A lone tryptophan, set in a helix just after two prolines and a histidine, is the most distinctive residue of the site considered here. The target is a dinitrogenase iron-molybdenum cofactor biosynthesis domain-containing protein, and the binder is a nanobody of 122 residues. Every structure and binding effect below comes from computation, and none has been measured at the bench.

Target sequence: MIKVAFCSEDMQHVDAHFALSSNIVIYEFLPASFHRVKTKSFKSQTGQETETINERRLAERIEAIQDCDILYCSQIGSPAAARLINHNIFPMQTKENLLIEEAACRLQRMFHKNPPHWLENKFQRGGA

Starting nanobody: EVQVVESGGGLVQPGGSLRLSCAASGFTFGERMEQLGWYRQAPGNQHERVAIILRIGVAGYPDSVKGRFTISRDNAKNTGYLQMNSLKSEDTAVYYCATWVQDDDLNGSTYWGQGTQVTVSS

Predicted starting complex, target first:
């Protein structure tokens, strides 16, 4: 089972920066299917940007996806990406404004054909 | 076709250093969304990831090697590296490089090398 978090403003497209996303939509991937299992919404920023507020914003998003394997977003900064990698959450980006359902279909085909190496810690090549 | 080939393995004494290389062909580091990783497998054990580096230069390590191992890449030489310092007998394993390379439709494929033996013993 693989869990993927999608950063979205409208809950339909992968169109949000991870640290600023209004919604994170989580899908569960099974061998023959996938489905939406959770949506987490975050309050709009309405005040001063401070380092403390920015850190809390990032921390709450990381907490919301701590059980996910992949974060799929339009943008992510290097500090956020480093924290995700340290939690074994692998960031992926798109510039295409994909529908979440289309991104999920593409991911499922990739998982069946050639899973990413960081999802195959038990991977064996030509082994008996 | 995409290919990666490891080199630089060998026999080393405890406390020594080795630098492994992962030469890539069929794609160019920095031009595609790619994720390069180093893995090791000792007999009777599962693969263990020991390093990963993203296209944007962010690297991650498990606690077992943090502070001793460093992953890097040289895009001009199309080669990734694993610098291994302060080697211990428990680091003895076959080391593999692997790359995940995103293709044009936002999917990707993983490519594994054949491995290079690292042996740490007196």
């Amino acid at each position: 089972m693989i869990k993927v978090a999608f950063c979205s403003e409208d809950m339909q497209h992968v169109d949000a920066h991870f640290a600023l996303s209004s919604n994170i939509v989580i899908y569960e991937f099974l061998p023959a299917s996938f489905h939406r299992v959770k949506t987490k919404s975050f309050k709009s920023q309405t005040g001063q940007e401070t380092e403390t507020i920015n850190e809390r914003r990032l921390a709450e998003r990381i907490e919301a996806i701590q059980d996910c394997d992949i974060l799929y977003c339009s943008q992510i900064g290097s500090p956020a990406a480093a924290r995700l990698i340290n939690h074994n959450i692998f960031p992926m980006q798109t510039k295409e404004n994909l529908l979440i359902e289309e991104a999920a279909c593409r991911l499922q085909r990739m998982f069946h054909k050639n899973p990413p190496h960081w999802l195959e810690n038990k991977f064996q090549r030509g082994g008996a | 076709e995409v290919q990666v080939v490891e080199s630089g393995g060998g026999l080393v004494q405890p406390g020594g250093s080795l630098r492994l290389s992962c030469a890539a062909s069929g794609f160019t580091f920095g031009e595609r969304m790619e994720q390069l990783g180093w893995y090791r497998q000792a007999p009777g054990n599962q693969h263990e990831r020991v390093a990963i580096i993203l296209r944007i230069g962010v690297a991650g390590y498990p606690d077992s090697v943090k502070g001793r191992f460093t992953i890097s890449r040289d895009n001009a030489k199309n080669t990734g590296y694993l610098q291994m310092n302060s080697l211990k007998s428990e680091d003895t394993a076959v080391y593999y490089c692997a790359t995940w390379v995103q293709d044009d439709d936002l999917n990707g494929s993983t490519y594994w090398g054949q491995g290079t033996q690292v042996t740490v013993s007196s």

Numbering runs sequentially along each chain and follows no antibody scheme. Each variant is made from the current lead and compared with it.

## Variant 1: W100S and L106I

Two CDR3 mutations shrink W100 to serine and swap L106 for its β-branched isomer. The starting design cannot be placed reliably on the target, so neither old residue has assignable contacts. The variant ranks lower, and its placement is also uncertain. Losing the large indole surface is a plausible cost, but it cannot be separated from the change at 106.

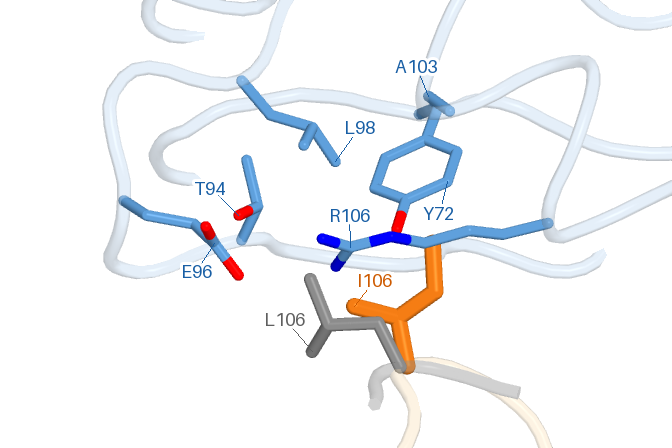
The binder's L106I beside target Y72, L98, A103 and R106, with the old side chain gray, the new one orange and target residues blue. The close-ups each come from a single predicted structure, whose polar contacts are dashed; only those that persist from model to model count as bonds in the text.

## Variant 2: G37A

This mutation adds a methyl group to G37 in CDR1, which has no defined partner. It is predicted to be neutral and is not kept. The alanine makes no persistent contact with the target, so the methyl is probably tolerated without contributing anything.

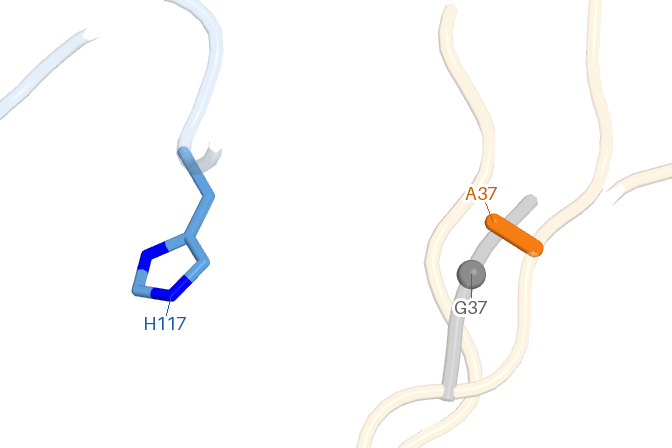
G37A on the binder, shown with target H117.

## Variant 3: W100S and N107T

W100S returns, now paired with N107T in the same loop, and again the original contacts are unknown. The result is a poorer predicted binder with no settled orientation. Both variants lacking the binder's W100 have lost ground, which suggests that the tryptophan matters, although neither tests it alone.

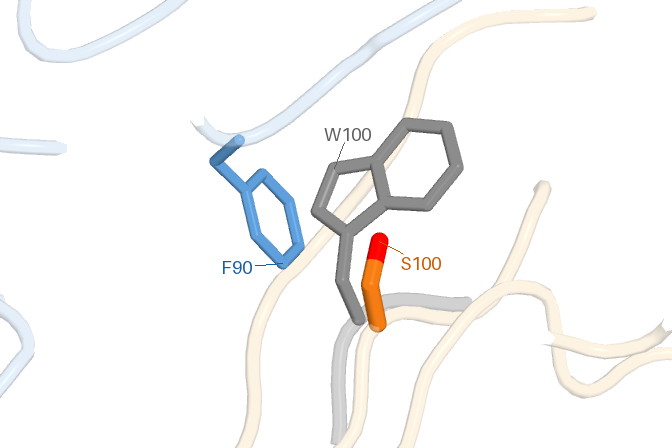
W100S near target F90, with the old binder superposed on the new pose.

## Variant 4: G37L

The binder's G37, still without known contacts, now becomes a bulky, hydrophobic leucine. Predicted binding is weaker, and no trustworthy complex emerges. Since alanine is tolerated here, the likeliest reading is that the position has room for only a small side chain.

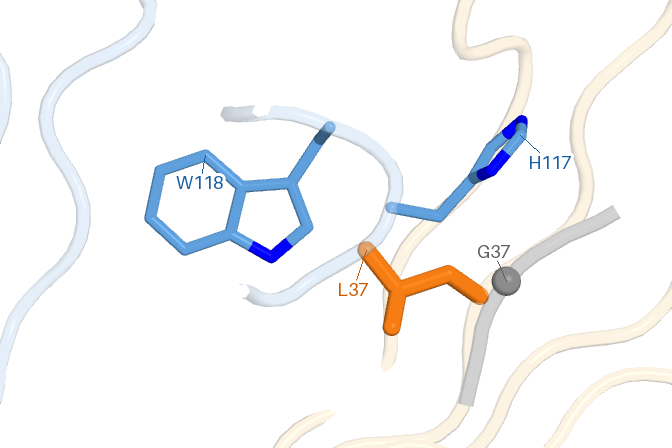
The binder's G37L alongside target H117 and W118.

## Variant 5: V58Y

In CDR2, the compact V58, whose partners are undefined in the current lead, gives way to tyrosine. This variant is inferior by the score. Its docking stays ambiguous, so contacts cannot explain the loss, though the ring may simply be too large.

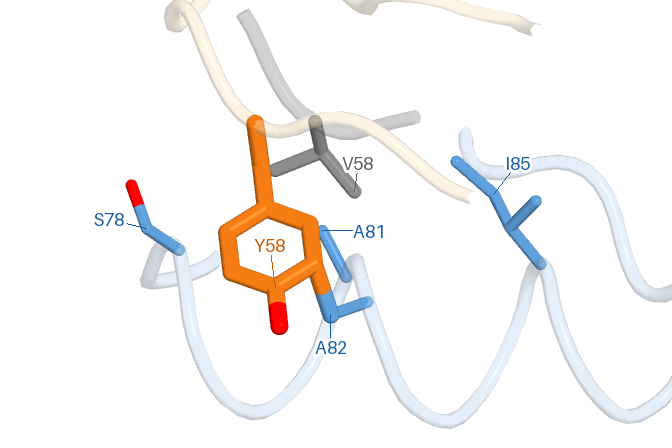
V58Y on the binder, with target S78, A81, A82 and I85.

## Variant 6: A98Y, D105W and T110W

Three aromatics enter CDR3 together, replacing small or polar residues that have no assigned contacts. The ranking is about the same, and the starting design remains the current lead.

The new W110 lies against target I70, F90, M92, L107, M110, F111, P116 and W118. The binder's Y98 meets target F90, while its W105 only grazes target E96. All this hydrophobic contact brings no net predicted gain, perhaps because one mutation costs what another earns.

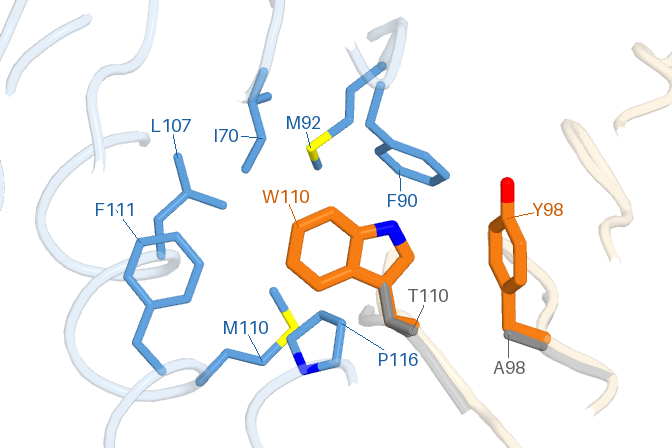
T110W and A98Y among target I70, F90, M92, L107, M110, F111 and P116, with the old binder overlaid on the new pose.

## Variant 7: G108L

Leucine replaces G108, a CDR3 residue with no established position against the target. Predicted binding is essentially unchanged, so the mutation is dropped. The leucine does rest on target M92 and M110. Methionines are good partners for an aliphatic side chain, but the loss of glycine's backbone freedom may offset that benefit.

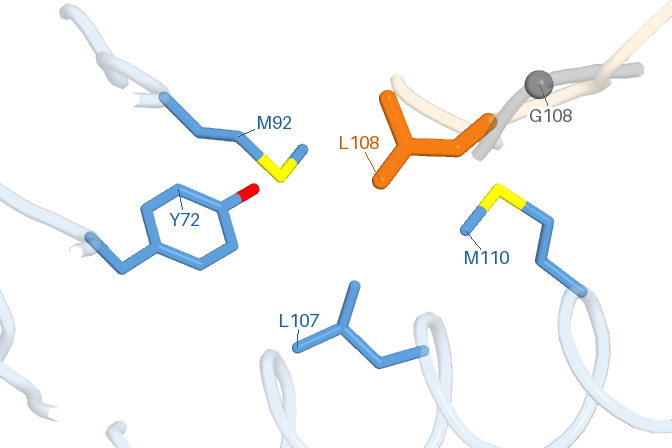
The binder's G108L with target Y72, M92, L107 and M110.

## Variant 8: L54Y and A98Y

Tyrosines replace L54 in CDR2 and A98 in CDR3, neither of which has a known partner. The pair is predicted to be deleterious, and the binder finds no reliable seat. A98Y also appears in a neutral variant, which casts some suspicion on L54Y, but its different companions there prevent a firm conclusion.

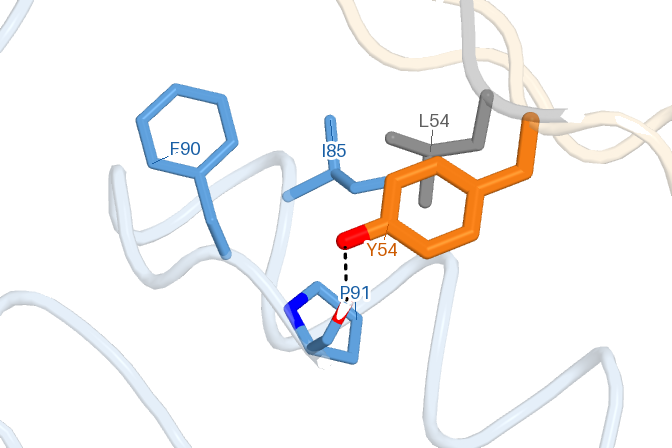
L54Y on the binder, drawn with target I85, F90 and P91.

## Variant 9: G37R and G60R

Two glycines without defined contacts, G37 in CDR1 and G60 in CDR2, become arginines. The variant ranks lower and its pose is doubtful. A long, charged side chain at 37 would break the size limit inferred from leucine, although the arginine at 60 may carry its own penalty.

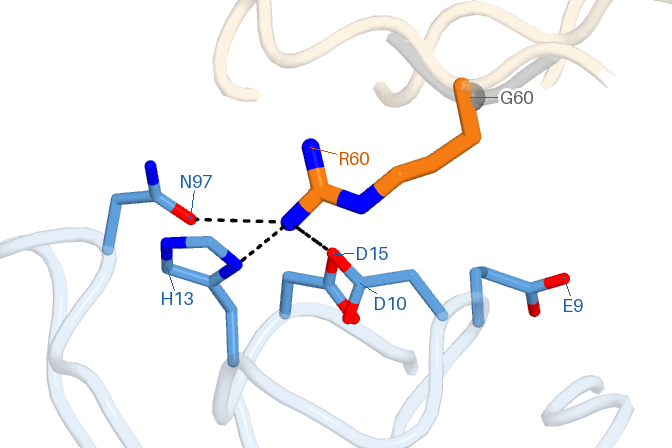
G60R with target E9, D10, H13, D15 and N97, the old binder being superposed on the new pose.

## Variant 10: Q35Y

In CDR1, the flexible Q35, which has no assignable partner, becomes tyrosine. Predicted binding is far stronger, and this variant becomes the current lead.

The complex now has a defined geometry. The Y35 ring sits against target F90, P91 and W118, its hydroxyl hydrogen-bonds to the backbone of P91, and its own backbone bonds to target H117. Tyrosine probably helps by combining nonpolar packing with a directional bond that fixes the binder's orientation.

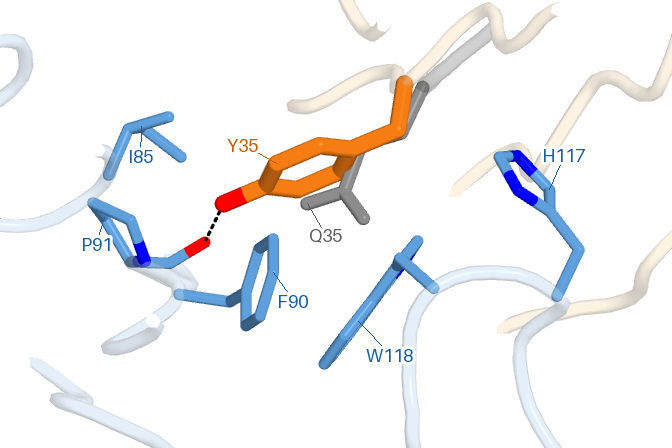
The binder's Q35Y amid target I85, F90, P91, H117 and W118.

## Variant 11: Y35I and V58W

Isoleucine replaces Y35, which touches target F90, P91 and W118, and tryptophan replaces V58, which in the current lead rests on target S78, A81 and A82. This is a much poorer predicted binder, and the defined pose is lost.

Isoleucine cannot supply the tyrosine's side-chain hydrogen bond. Meanwhile, the small residues of that target helix offer a shallow surface that plausibly suits valine better than an indole, in keeping with V58Y. Either mutation could be responsible.

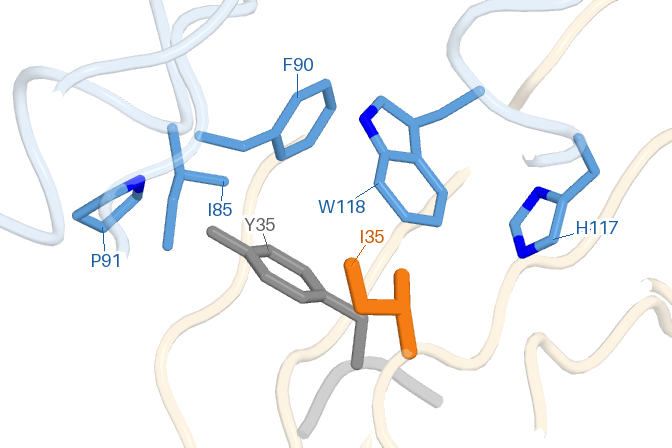
Y35I on the binder, with target I85, F90, P91, H117 and W118.

## Variant 12: V58Q and G108S

Glutamine takes the place of V58 against target S78, A81 and A82, while serine replaces G108, which only brushes target M110 and N114. The variant ranks far lower and can no longer be placed with confidence.

A longer, polar side chain is probably a poor match for two alanines. G108S may contribute, but the earlier tolerance of leucine there, albeit in another background, points more toward position 58.

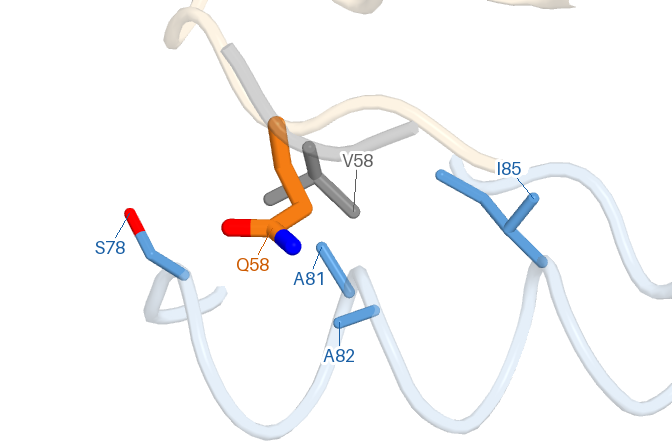
The binder's V58Q beside target S78, A81, A82 and I85.

## Variant 13: Y35S and T110N

Serine replaces Y35, removing the ring that lies on target F90, P91 and W118. Asparagine replaces T110, which contacts target H117 and hydrogen-bonds to the backbone of P115 and H117. The combination is superior by the score, and both mutations pass into the current lead.

S35 hydrogen-bonds to target H117 and W118. N110 keeps the threonine's interactions and adds packing against target P116. Elsewhere, the binder's L54 gains target P91, and its W100 reaches target N114 and P115. Lost are the salt bridge from binder E31 to target K95, the packing of binder M33 on target Q93, and the bond from binder R49 to the backbone of target W118.

The ring at 35 is therefore dispensable in this setting. Tyrosine and serine share a hydroxyl, so a well-placed hydrogen bond may matter more than bulk, but the gain cannot be assigned to either mutation alone.

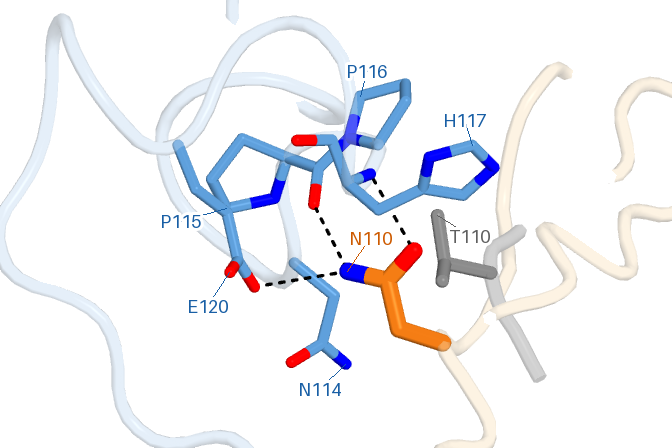
T110N on the binder, with target N114, P115, P116, H117 and E120.

## Variant 14: S35F, I56E and D105G

Phenylalanine replaces S35, the hydrogen-bond partner of target H117 and W118. Glutamate replaces I56, which lightly touches target A81 and Q93, and glycine replaces D105, in marginal contact with target R106. Predicted binding is much weaker, with no dependable pose left.

Phenylalanine lacks a hydroxyl, which fits the reading of position 35 so far. However, a new charge near the target helix or a more flexible CDR3 could also account for the loss.

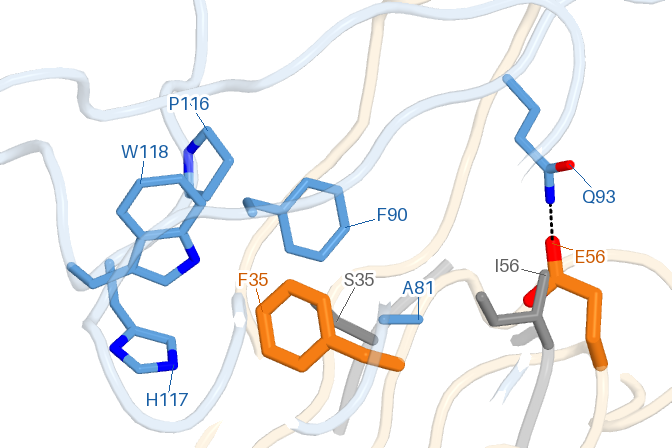
The binder's S35F and I56E with target A81, F90, Q93, P116, H117 and W118.

## Variant 15: E34Y, A59T and G60A

In CDR1, E34, which has no lasting target contact, becomes tyrosine. In CDR2, A59 becomes threonine and G60 becomes alanine; both old residues skim target I85, and the glycine also skims N86. The set is predicted to be beneficial and becomes the current lead.

Y34 lies against target P91, M92 and W118 and hydrogen-bonds to the P91 backbone, much as Y35 does in variant 10. A60 settles on target I85, while T59 remains peripheral. In CDR3, W100 moves from target N114 and P115 to M92 and W118, D104 gains a salt bridge with target R106, and the binder's L106 leaves target M92. Having a tyrosine on P91 while retaining S35 is an attractive explanation, though the three mutations are never tested separately.

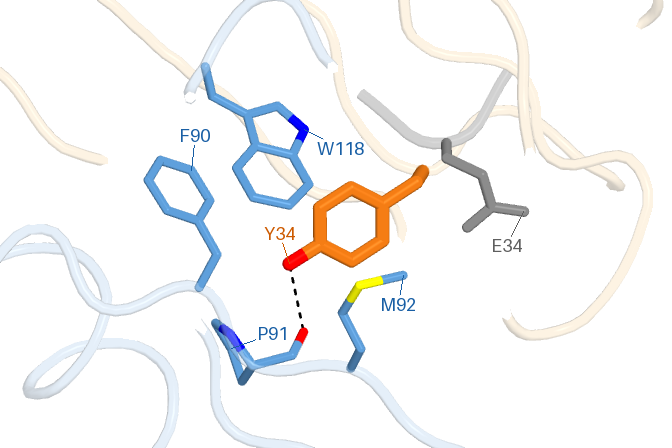
E34Y on the binder, shown with target F90, P91, M92 and W118.

## The resulting design

Variant 15 is the best design overall. It carries E34Y, Q35S, A59T, G60A and T110N, ranks far higher than the start, and has a confidently predicted interface.

Final sequence: EVQVVESGGGLVQPGGSLRLSCAASGFTFGERMYSLGWYRQAPGNQHERVAIILRIGVTAYPDSVKGRFTISRDNAKNTGYLQMNSLKSEDTAVYYCATWVQDDDLNGSNYWGQGTQVTVSS

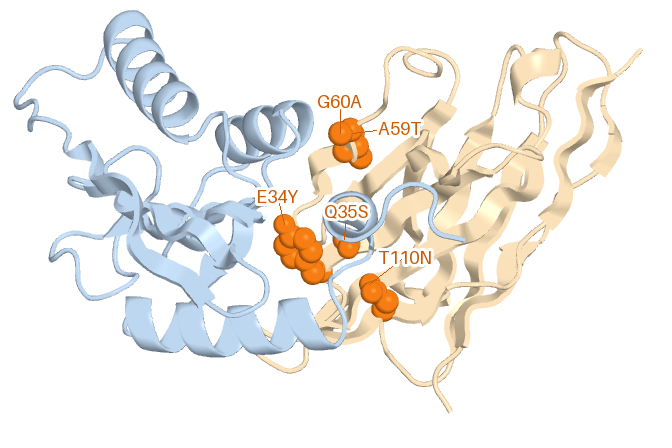
The whole final complex, with the target pale blue, the binder pale orange and the side chains that differ from the start as orange spheres.

## What this target wants

The predictions favor a binder that surrounds target H117 and W118 and covers the neighbouring strand from F90 to M92. A CDR1 tyrosine that packs on this strand and bonds to the P91 backbone has the clearest support, since Q35Y produces a large predicted gain alone. In the final design Y34 fills that role, while the small polar S35 and N110 hydrogen-bond around target H117. The binder's Y39, A98 and W112 also contact that histidine.

Hydrophobic side chains carry much of the remaining modelled interface. The binder's W100 covers target M92, M110, P116 and W118, and its I52 and L54 meet target F90. Its compact V58 and A60 fit the target helix bearing I85, and its L106 lies among target Y72, L98, A103 and L107. The acidic D104 complements target R106.

The predictions disfavor large side chains at binder position 37 and an aromatic at 58. With less certainty, because these mutations come in combinations, they also disfavor a polar residue at 58, a purely hydrophobic one at 35, and the loss of W100. Extra hydrophobic bulk in CDR3 brings no predicted gain where it is tried, and the favored designs pair close packing with hydrogen bonds to the target's backbone.